Researcher: The target is a cysteine hydrolase from Gammaproteobacteria.

Target sequence: MASNKALVIIDVQNDYFPGGALPLWNVNATLQNILKVAEQAKQRQMPIILVQHVVDPTKQVSDIFNQGSYGVAIHPTLLEAAPNATVVTKTRADAFWETDLTEVLTRFGVSELLLCGMQTQNCVGLTGISKSVKAYKVTLLADCMTAETQHVHLFALGGFGALVPIVNSQLIFD

Starting binder: DRKVKNFVFLVDDDSVLIVRLFDDGIVEILYSSFGHVKLFSFKFDSNDKEEFRKLAEKIFEELRK

Structure prediction before any mutation:
């Protein structure tokens, strides 16, 4: 019936795509992998949470995710693929820090998180090792993550992989 | 083959330092803060206790560049 897992998709926002302020390596292929796992999650009635990073430009200088910009918007193809997903807004790398994420996950009654999104070395990795995430069994989906370069992505997978399980999504979804 | 140890240090709420220490003494560093990343490496003599003490200073010097 209800899934004990949730799919948490972090910072898949326009600034990371071509035409945005910080286009990432392999980002369109990564999006396609994310869309596949989102569809599989929907088929299994697994909750999907979209995490959106928002910067207040009156408080912080940033090239990306400034409130009210084109770049801060979640990628429209992802919104179309997961129209009923809960959106959680964050201002720091750790998706739990001062956000609704714990409340949302508790409401869904899940015990296990599948994390993906961007960037591997920052928001995804830092969320995956956070204090709050210890309440859950956590797995990172390597083929659904990316960073500025392949080297940064692989470096971060090596580092965080010493602390948390990281697998390709097919091991979860067949 | 070549053995590696990975260490992850939280610098602050938005920043991480990932350190790869190889058994031949090579140290590779990734520093990440929101929207910024730095990569650097150096060789480190593991038999020299002064080299261990200076590791943090060396990393800090590279981050200032």
């Amino acid at each position: 019936m209800a899934s004990n897992k949730a799919l948490v998709i972090i910072d898949v926002q326009n600034d990371y795509f071509p035409g945005g302020a910080l286009p990432l390596w392999n980002v369109n292929a990564t999006l396609q992998n994310i869309l596949k796992v989102a569809e599989q999650a929907k088929q299994r009635q697994m909750p999907i949470i979209l995490v959106q990073h928002v910067v207040d430009p009156t408080k912080q200088v940033s090239d990306i995710f400034n409130q009210g910009s084109y770049g801060v918007a979640i990628h429209p193809t992802l919104l179309e693929a997961a129209p009923n997903a809960t959106v959680v807004t964050k201002t720091r790398a750790d998706a739990f820090w001062e956000t609704d994420l714990t409340e949302v996950l508790t409401r869904f009654g899940v015990s296990e998180l599948l994390l993906c999104g961007m960037q591997t070395q920052n928001c995804v990795g830092l969320t995956g090792i956070s204090k709050s995430v210890k309440a859950y069994k956590v797995t990172l989906l390597a083929d659904c993550m990316t960073a500025e370069t392949q080297h940064v992505h692989l470096f971060a997978l090596g580092g965080f992989g010493a602390l948390v399980p990281i697998v390709n999504s097919q091991l979860i979804f067949d | 083959d070549r053995k590696v140890k990975n260490f992850v240090f939280l610098v602050d709420d938005d920043s991480v330092l990932i350190v790869r220490l190889f058994d031949d003494g090579i140290v590779e560093i990734l520093y990440s803060s929101f929207g910024h990343v730095k990569l650097f490496s150096f060789k480190f003599d593991s038999n020299d206790k002064e080299e261990f003490r200076k590791l943090a200073e060396k990393i800090f010097e590279e981050l200032r560049k």

Modeller: All structures and changes in binding discussed here are computed, not measured.

Researcher: Take binder substitutions L10→E and D14→F. L10 lies against target L126 and I129, while D14 forms a salt bridge with target R92 and hydrogen bonds to A93 and N122. Is this variant predicted to bind worse than the start?

Modeller: Yes, worse. E10 loses I129, and F14 touches target Q60 but gives up the salt bridge and the A93 bond. Placing a charge beside hydrophobic residues may be costly, though either substitution could be responsible.

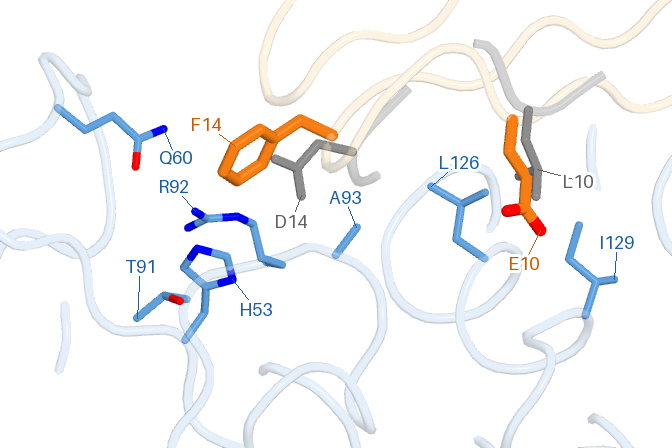
Binder L10→E and D14→F near target R92, A93, L126 and I129, with old side chains gray, new ones orange and target residues blue. These views use one predicted model apiece and draw its polar contacts as dashes; the text follows the consensus of the predictions, so the two can differ.

Researcher: Back on the starting design, are D14→P and I29→T expected to increase affinity? D14 has that salt bridge, and I29 only grazes target F155.

Modeller: No; essentially no change is expected, so the start remains the incumbent. P14 keeps just the backbone bond to target N122, suggesting the salt bridge is dispensable. New contacts from binder F9 to target I129, F160 and L163 may compensate.

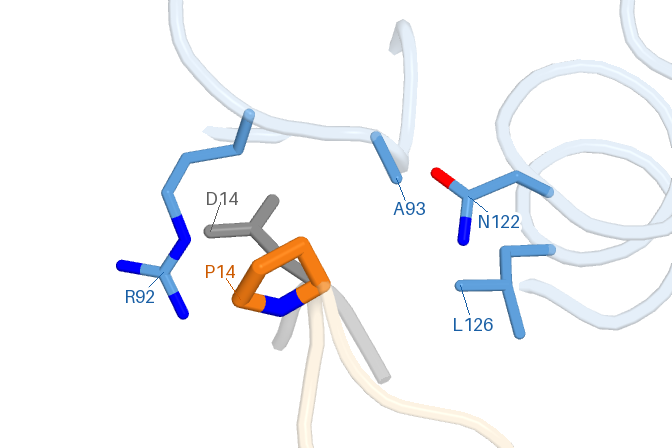
Binder D14→P beside target R92, A93 and N122.

Researcher: E28 rests on target F155, and loop residue G35 hardly reaches target L22 and E148. What are E28→D and G35→I likely to do to binding?

Modeller: Likely enhance it, making this the incumbent. D28 still meets F155, while I35 settles against target L22 and I64. Filling a hydrophobic patch that glycine left open is a plausible reason, although the pair is not separated.

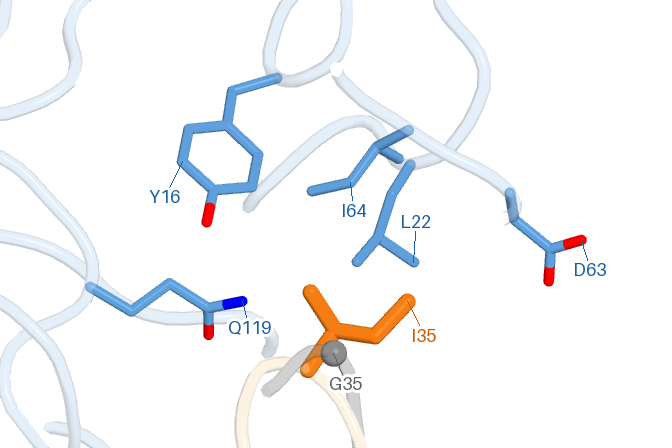
Binder G35→I near target Y16, L22 and I64.

Researcher: Neither F7 nor V11, in the first strand, contacts the target consistently. Does a variant with F7→L and V11→N bind worse in the predictions?

Modeller: No, better, and both are carried forward. Neither new residue makes a steady contact. Nearby, binder D12 gains a backbone bond to target R92, which trades a salt bridge with D13 for one with D14. The contacts offer no clear explanation.

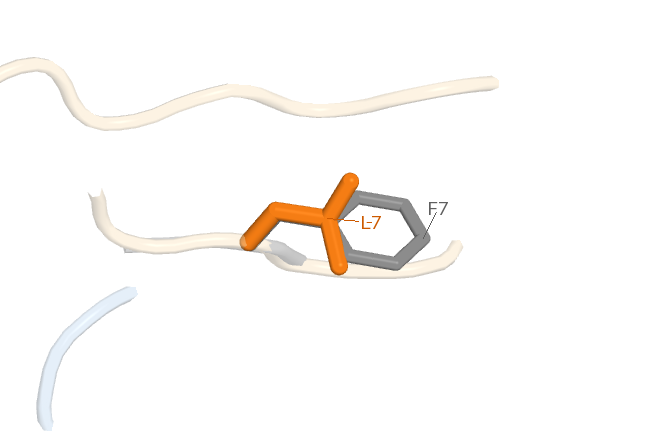
Binder F7→L, with no target residue close enough to draw.

Researcher: L30 sits against target Q121, V152 and F155, and L39 against H151 and F155. Should L30→F with L39→P raise the predicted affinity?

Modeller: No; a large decrease is expected. F30 keeps the same partners, but P39 exchanges both of its own for V152. Proline lacks the backbone NH used in strand pairing and may distort the sheet, while phenylalanine may crowd its site.

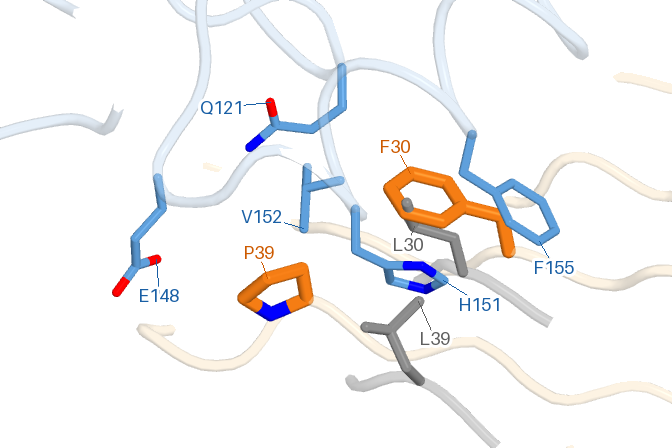
Binder L30→F and L39→P facing target H151, V152 and F155.

Researcher: How are L10→W and F34→G likely to affect binding? L10 touches target I129, and F34 nestles among target H53, V55 and I64.

Modeller: They likely diminish it greatly. W10 finds no lasting partner, and G34 merely brushes target N122. Removing the ring probably empties a useful pocket, though the bulky tryptophan may also contribute.

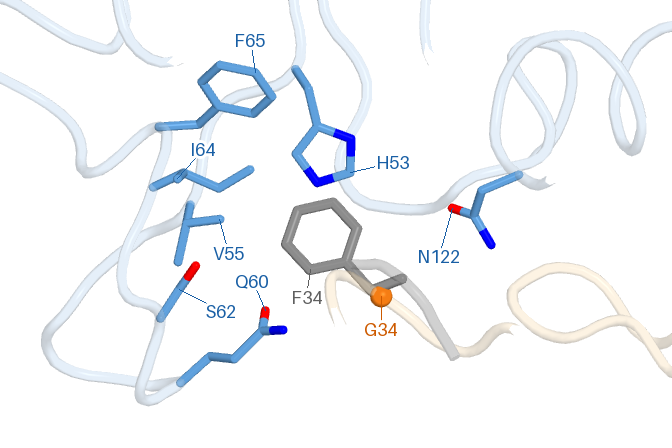
Binder F34→G among target H53, V55, I64 and F65.

Researcher: The backbone of D12 bonds to target R92, and I29 skims target F155. Is the variant with D12→N and I29→Q modelled as a weaker binder?

Modeller: Yes, far weaker. N12 loses the bond, while Q29 still skims F155. Lost negative charge near R92 could matter. So could losing a β-branched residue, which favors strands: threonine, tolerated earlier at 29, is branched, and glutamine is not.

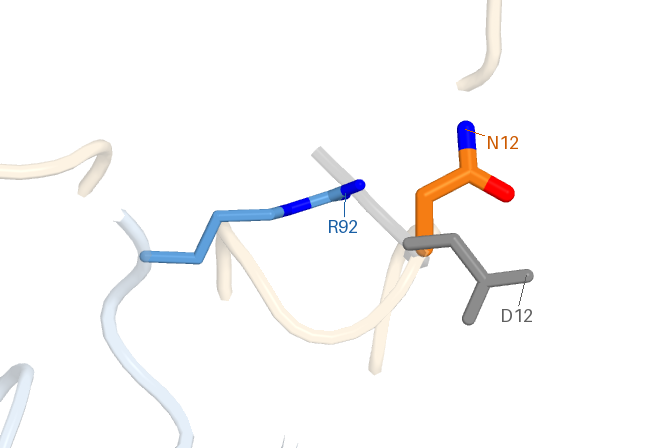
Binder D12→N beside target R92.

Researcher: F9 has no steady partner in the incumbent, and V37 lightly touches target Q121 and V152. Is higher affinity expected from F9→L and V37→I?

Modeller: Yes, an increase is expected, and this becomes the incumbent. L9 lies against target G159, F160 and L163, and I37 meets V152 more firmly. Binder L7 and N11 also gain contacts as N6, V8 and L10 lose them. The first strand seems to reseat, so better hydrophobic fit at either site could explain the gain.

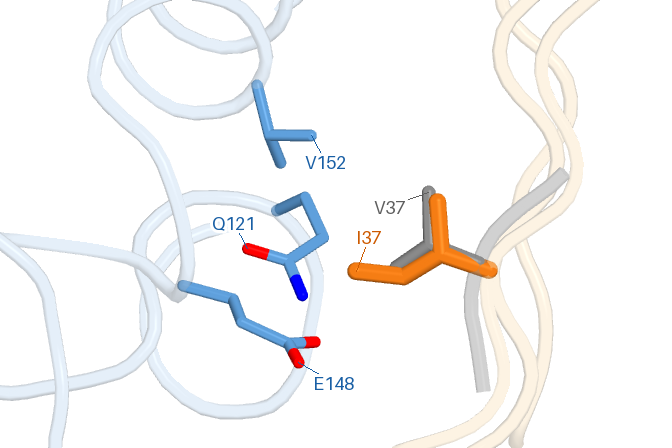
Binder V37→I near target Q121, E148 and V152.

Researcher: D12 now just brushes target L126, and I29 remains at the fringe of target F155. What is the likely effect of D12→Q with I29→Q?

Modeller: Much weaker predicted binding. The variant cannot be placed reliably on the target, so its contacts are unknown. It again combines a neutral residue at 12 with glutamine at 29, leaving both explanations open.

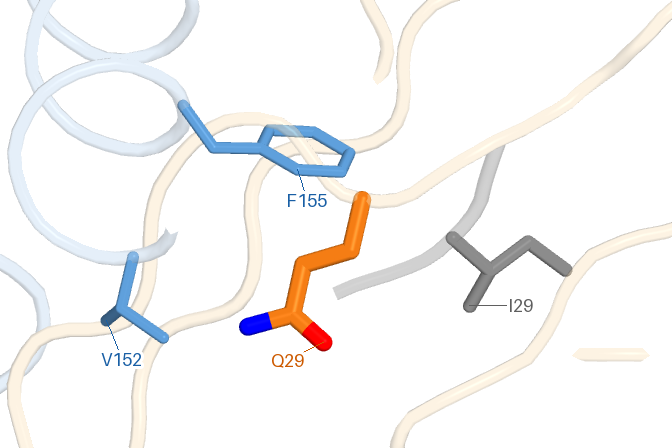
Binder I29→Q near target V152 and F155, with the variant laid onto the incumbent's pose.

Researcher: I37 leans on target V152, whereas R53, in the binder's helix, has no regular target contact. Do I37→T and R53→E make predicted binding worse?

Modeller: Yes, much worse. T37 keeps V152 and adds a hydrogen bond to target Q121, but binder L7 and L9 lose contacts. The bond may not repay the lost hydrophobic surface. E53 stays off the interface, though its reversed charge could affect the fold.

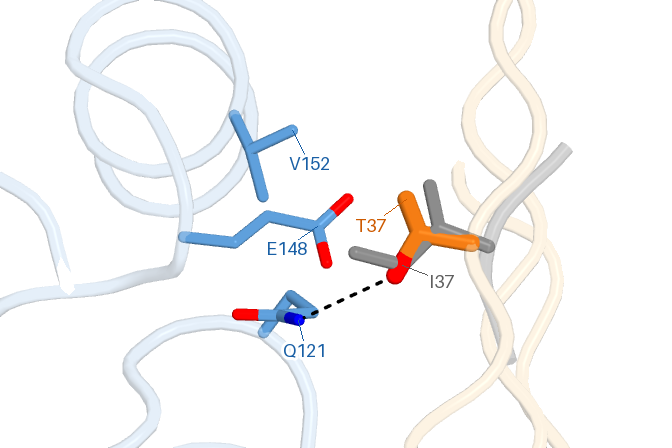
Binder I37→T beside target Q121 and V152.

Researcher: Would L7→F and L30→I be expected to increase affinity? L7 covers target G159, and L30 spans target Q121, V152 and F155.

Modeller: No; a decrease is expected. F7 reaches further, adding target F155 and G158, while I30 loses Q121. Isoleucine branches nearer the backbone and may fit less well, but this variant also undoes part of an earlier gain at position 7.

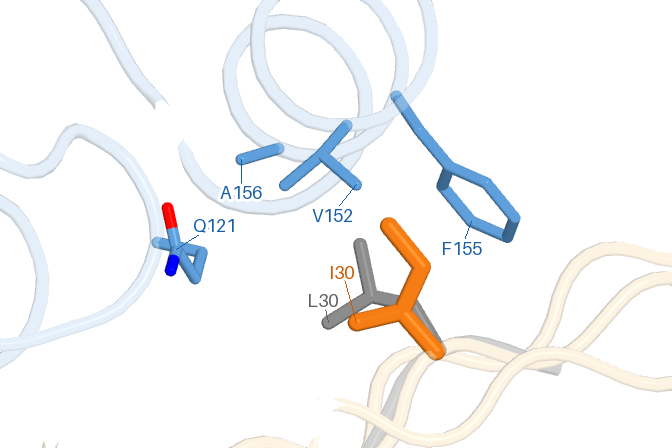
Binder L30→I near target Q121, V152 and F155.

Researcher: D28 touches target F155, and L39 touches both H151 and F155. What are D28→L and L39→F likely to do?

Modeller: Likely reduce binding sharply. Both keep their partners, yet binder S32 loses its hydrogen bond to target N122, and L9 leaves target G159. Extra bulk around F155 may displace the sheet, so more hydrophobic surface need not help.

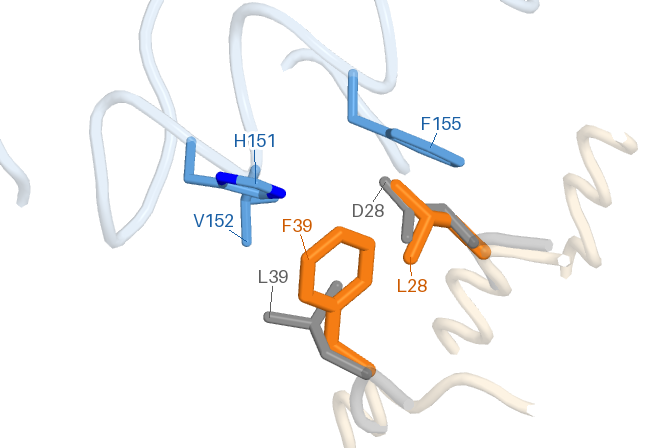
Binder D28→L and L39→F around target H151, V152 and F155.

Researcher: S15 makes only glancing contact with target L126, and I37 rests on target V152. With S15→I and I37→K, is the variant predicted to be worse?

Modeller: Yes, by a wide margin. I15 has no stable contact, and K37 abandons V152 for a salt bridge with target D63. Binder D14 also loses R92. As with threonine, a new polar interaction seems a poor trade for isoleucine's fit, although I15 may share the blame.

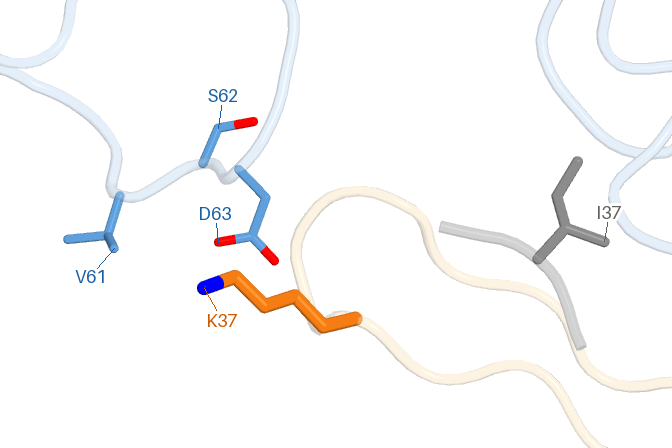
Binder I37→K near target S62 and D63, with the incumbent laid onto the variant's pose.

Researcher: Is an affinity gain expected from S15→T and I35→V? S15 skirts target L126, and I35 sits against target L22 and I64.

Modeller: No; little change is expected, and the incumbent stays. Both new residues keep the same partners. Valine apparently supplies enough hydrophobic surface for this patch.

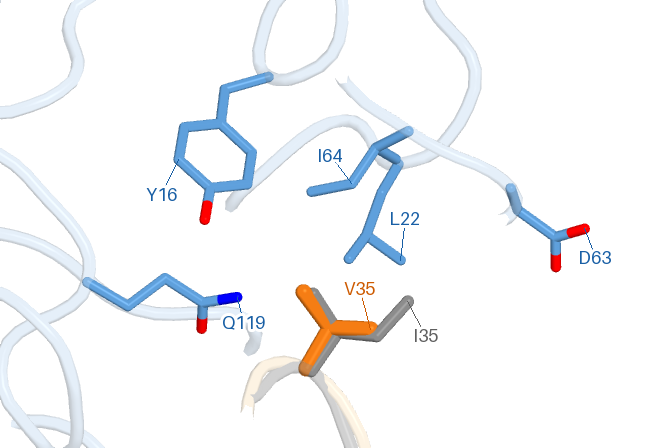
Binder I35→V near target Y16, L22 and I64.

Researcher: What might L7→V and D12→E do to binding? L7 lies over target G159, and D12 is at the edge of target L126.

Modeller: Likely nothing much, so neither is kept. V7 scarcely reaches G159, and E12 has no steady partner. The contact at 7 looks minor. Tolerance of glutamate fits a preference for negative charge at 12 without proving it, since both neutral replacements came with I29→Q.

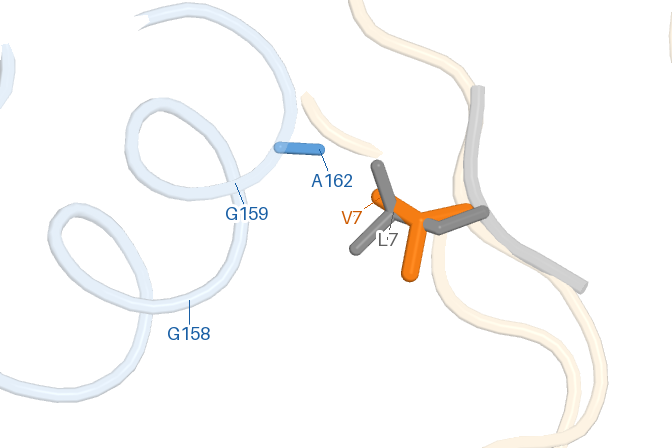
Binder L7→V beside target G158, G159 and A162.

Researcher: L9 contacts target G159, F160 and L163, and D28 contacts F155. Does the variant with L9→H and D28→N come out worse in the modelling?

Modeller: Yes, it is worse. Both retain their partners, though binder L7 slips off G159. Polar histidine probably suits this nonpolar patch less well than leucine, and losing the charge at 28 could also matter.

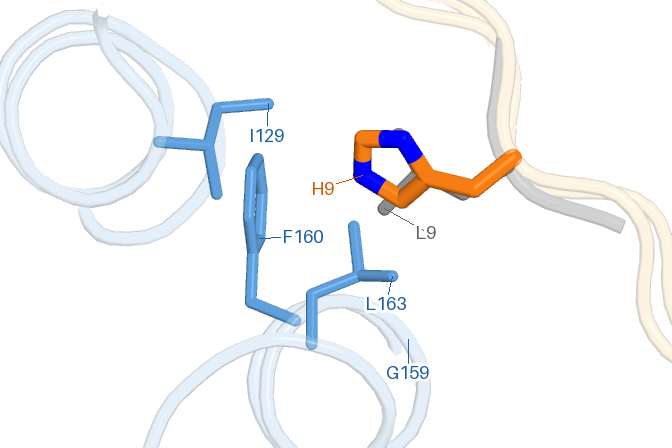
Binder L9→H facing target G159, F160 and L163.

Researcher: D14 holds a salt bridge with target R92 and a backbone bond to N122, while L30 meets target Q121, V152 and F155. Are D14→Q and L30→F expected to improve affinity?

Modeller: No; a steep decrease is expected. Q14 loses the salt bridge but bonds to the backbone of target A93, and F30 keeps its partners. Because proline was tolerated at 14 and both F30 variants fare badly, crowding at 30 is the stronger suspect.

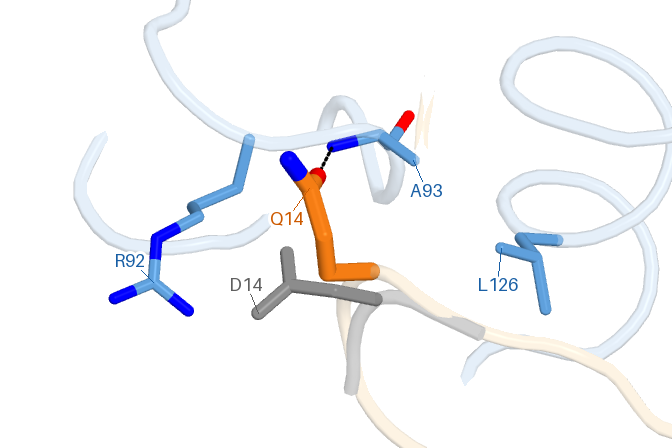
Binder D14→Q beside target R92, A93 and L126.

Researcher: Which design is best overall?

Modeller: The one carrying F7→L, F9→L, V11→N, E28→D, G35→I and V37→I. It is predicted to bind far better than the start, with a confidently modelled interface.

Final binder: DRKVKNLVLLNDDDSVLIVRLFDDGIVDILYSSFIHIKLFSFKFDSNDKEEFRKLAEKIFEELRK

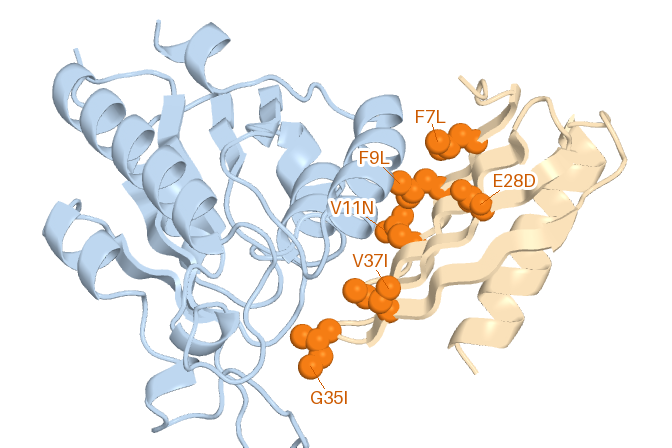
The final complex, with the target pale blue, the binder pale orange and side chains that differ from the start as orange spheres.

Researcher: What does this target want from a binder?

Modeller: The predictions favor a sheet presenting medium-sized aliphatic side chains to the target's helical surface. Binder L9 and I18 cover target G159 and F160, while L30, I37 and L39 cover the region around V152 and F155. One binder loop places the ring of F34 against target H53, V55 and I64, and isoleucine or valine at 35 against L22 and I64. Polar contacts complete the interface: binder S32 bonds to target N122, and D13 and D14 pair with R92, although the charge at 14 appears replaceable.

Since substitutions always come in pairs, individual preferences are inferences. The predictions favor keeping acidic residues at binder positions 12 and 28 and a β-branched residue at 29. They argue against aromatics at 30 and 39, proline at 39, glycine at 34, and polar residues at 9 or 37, even where these add a hydrogen bond or salt bridge.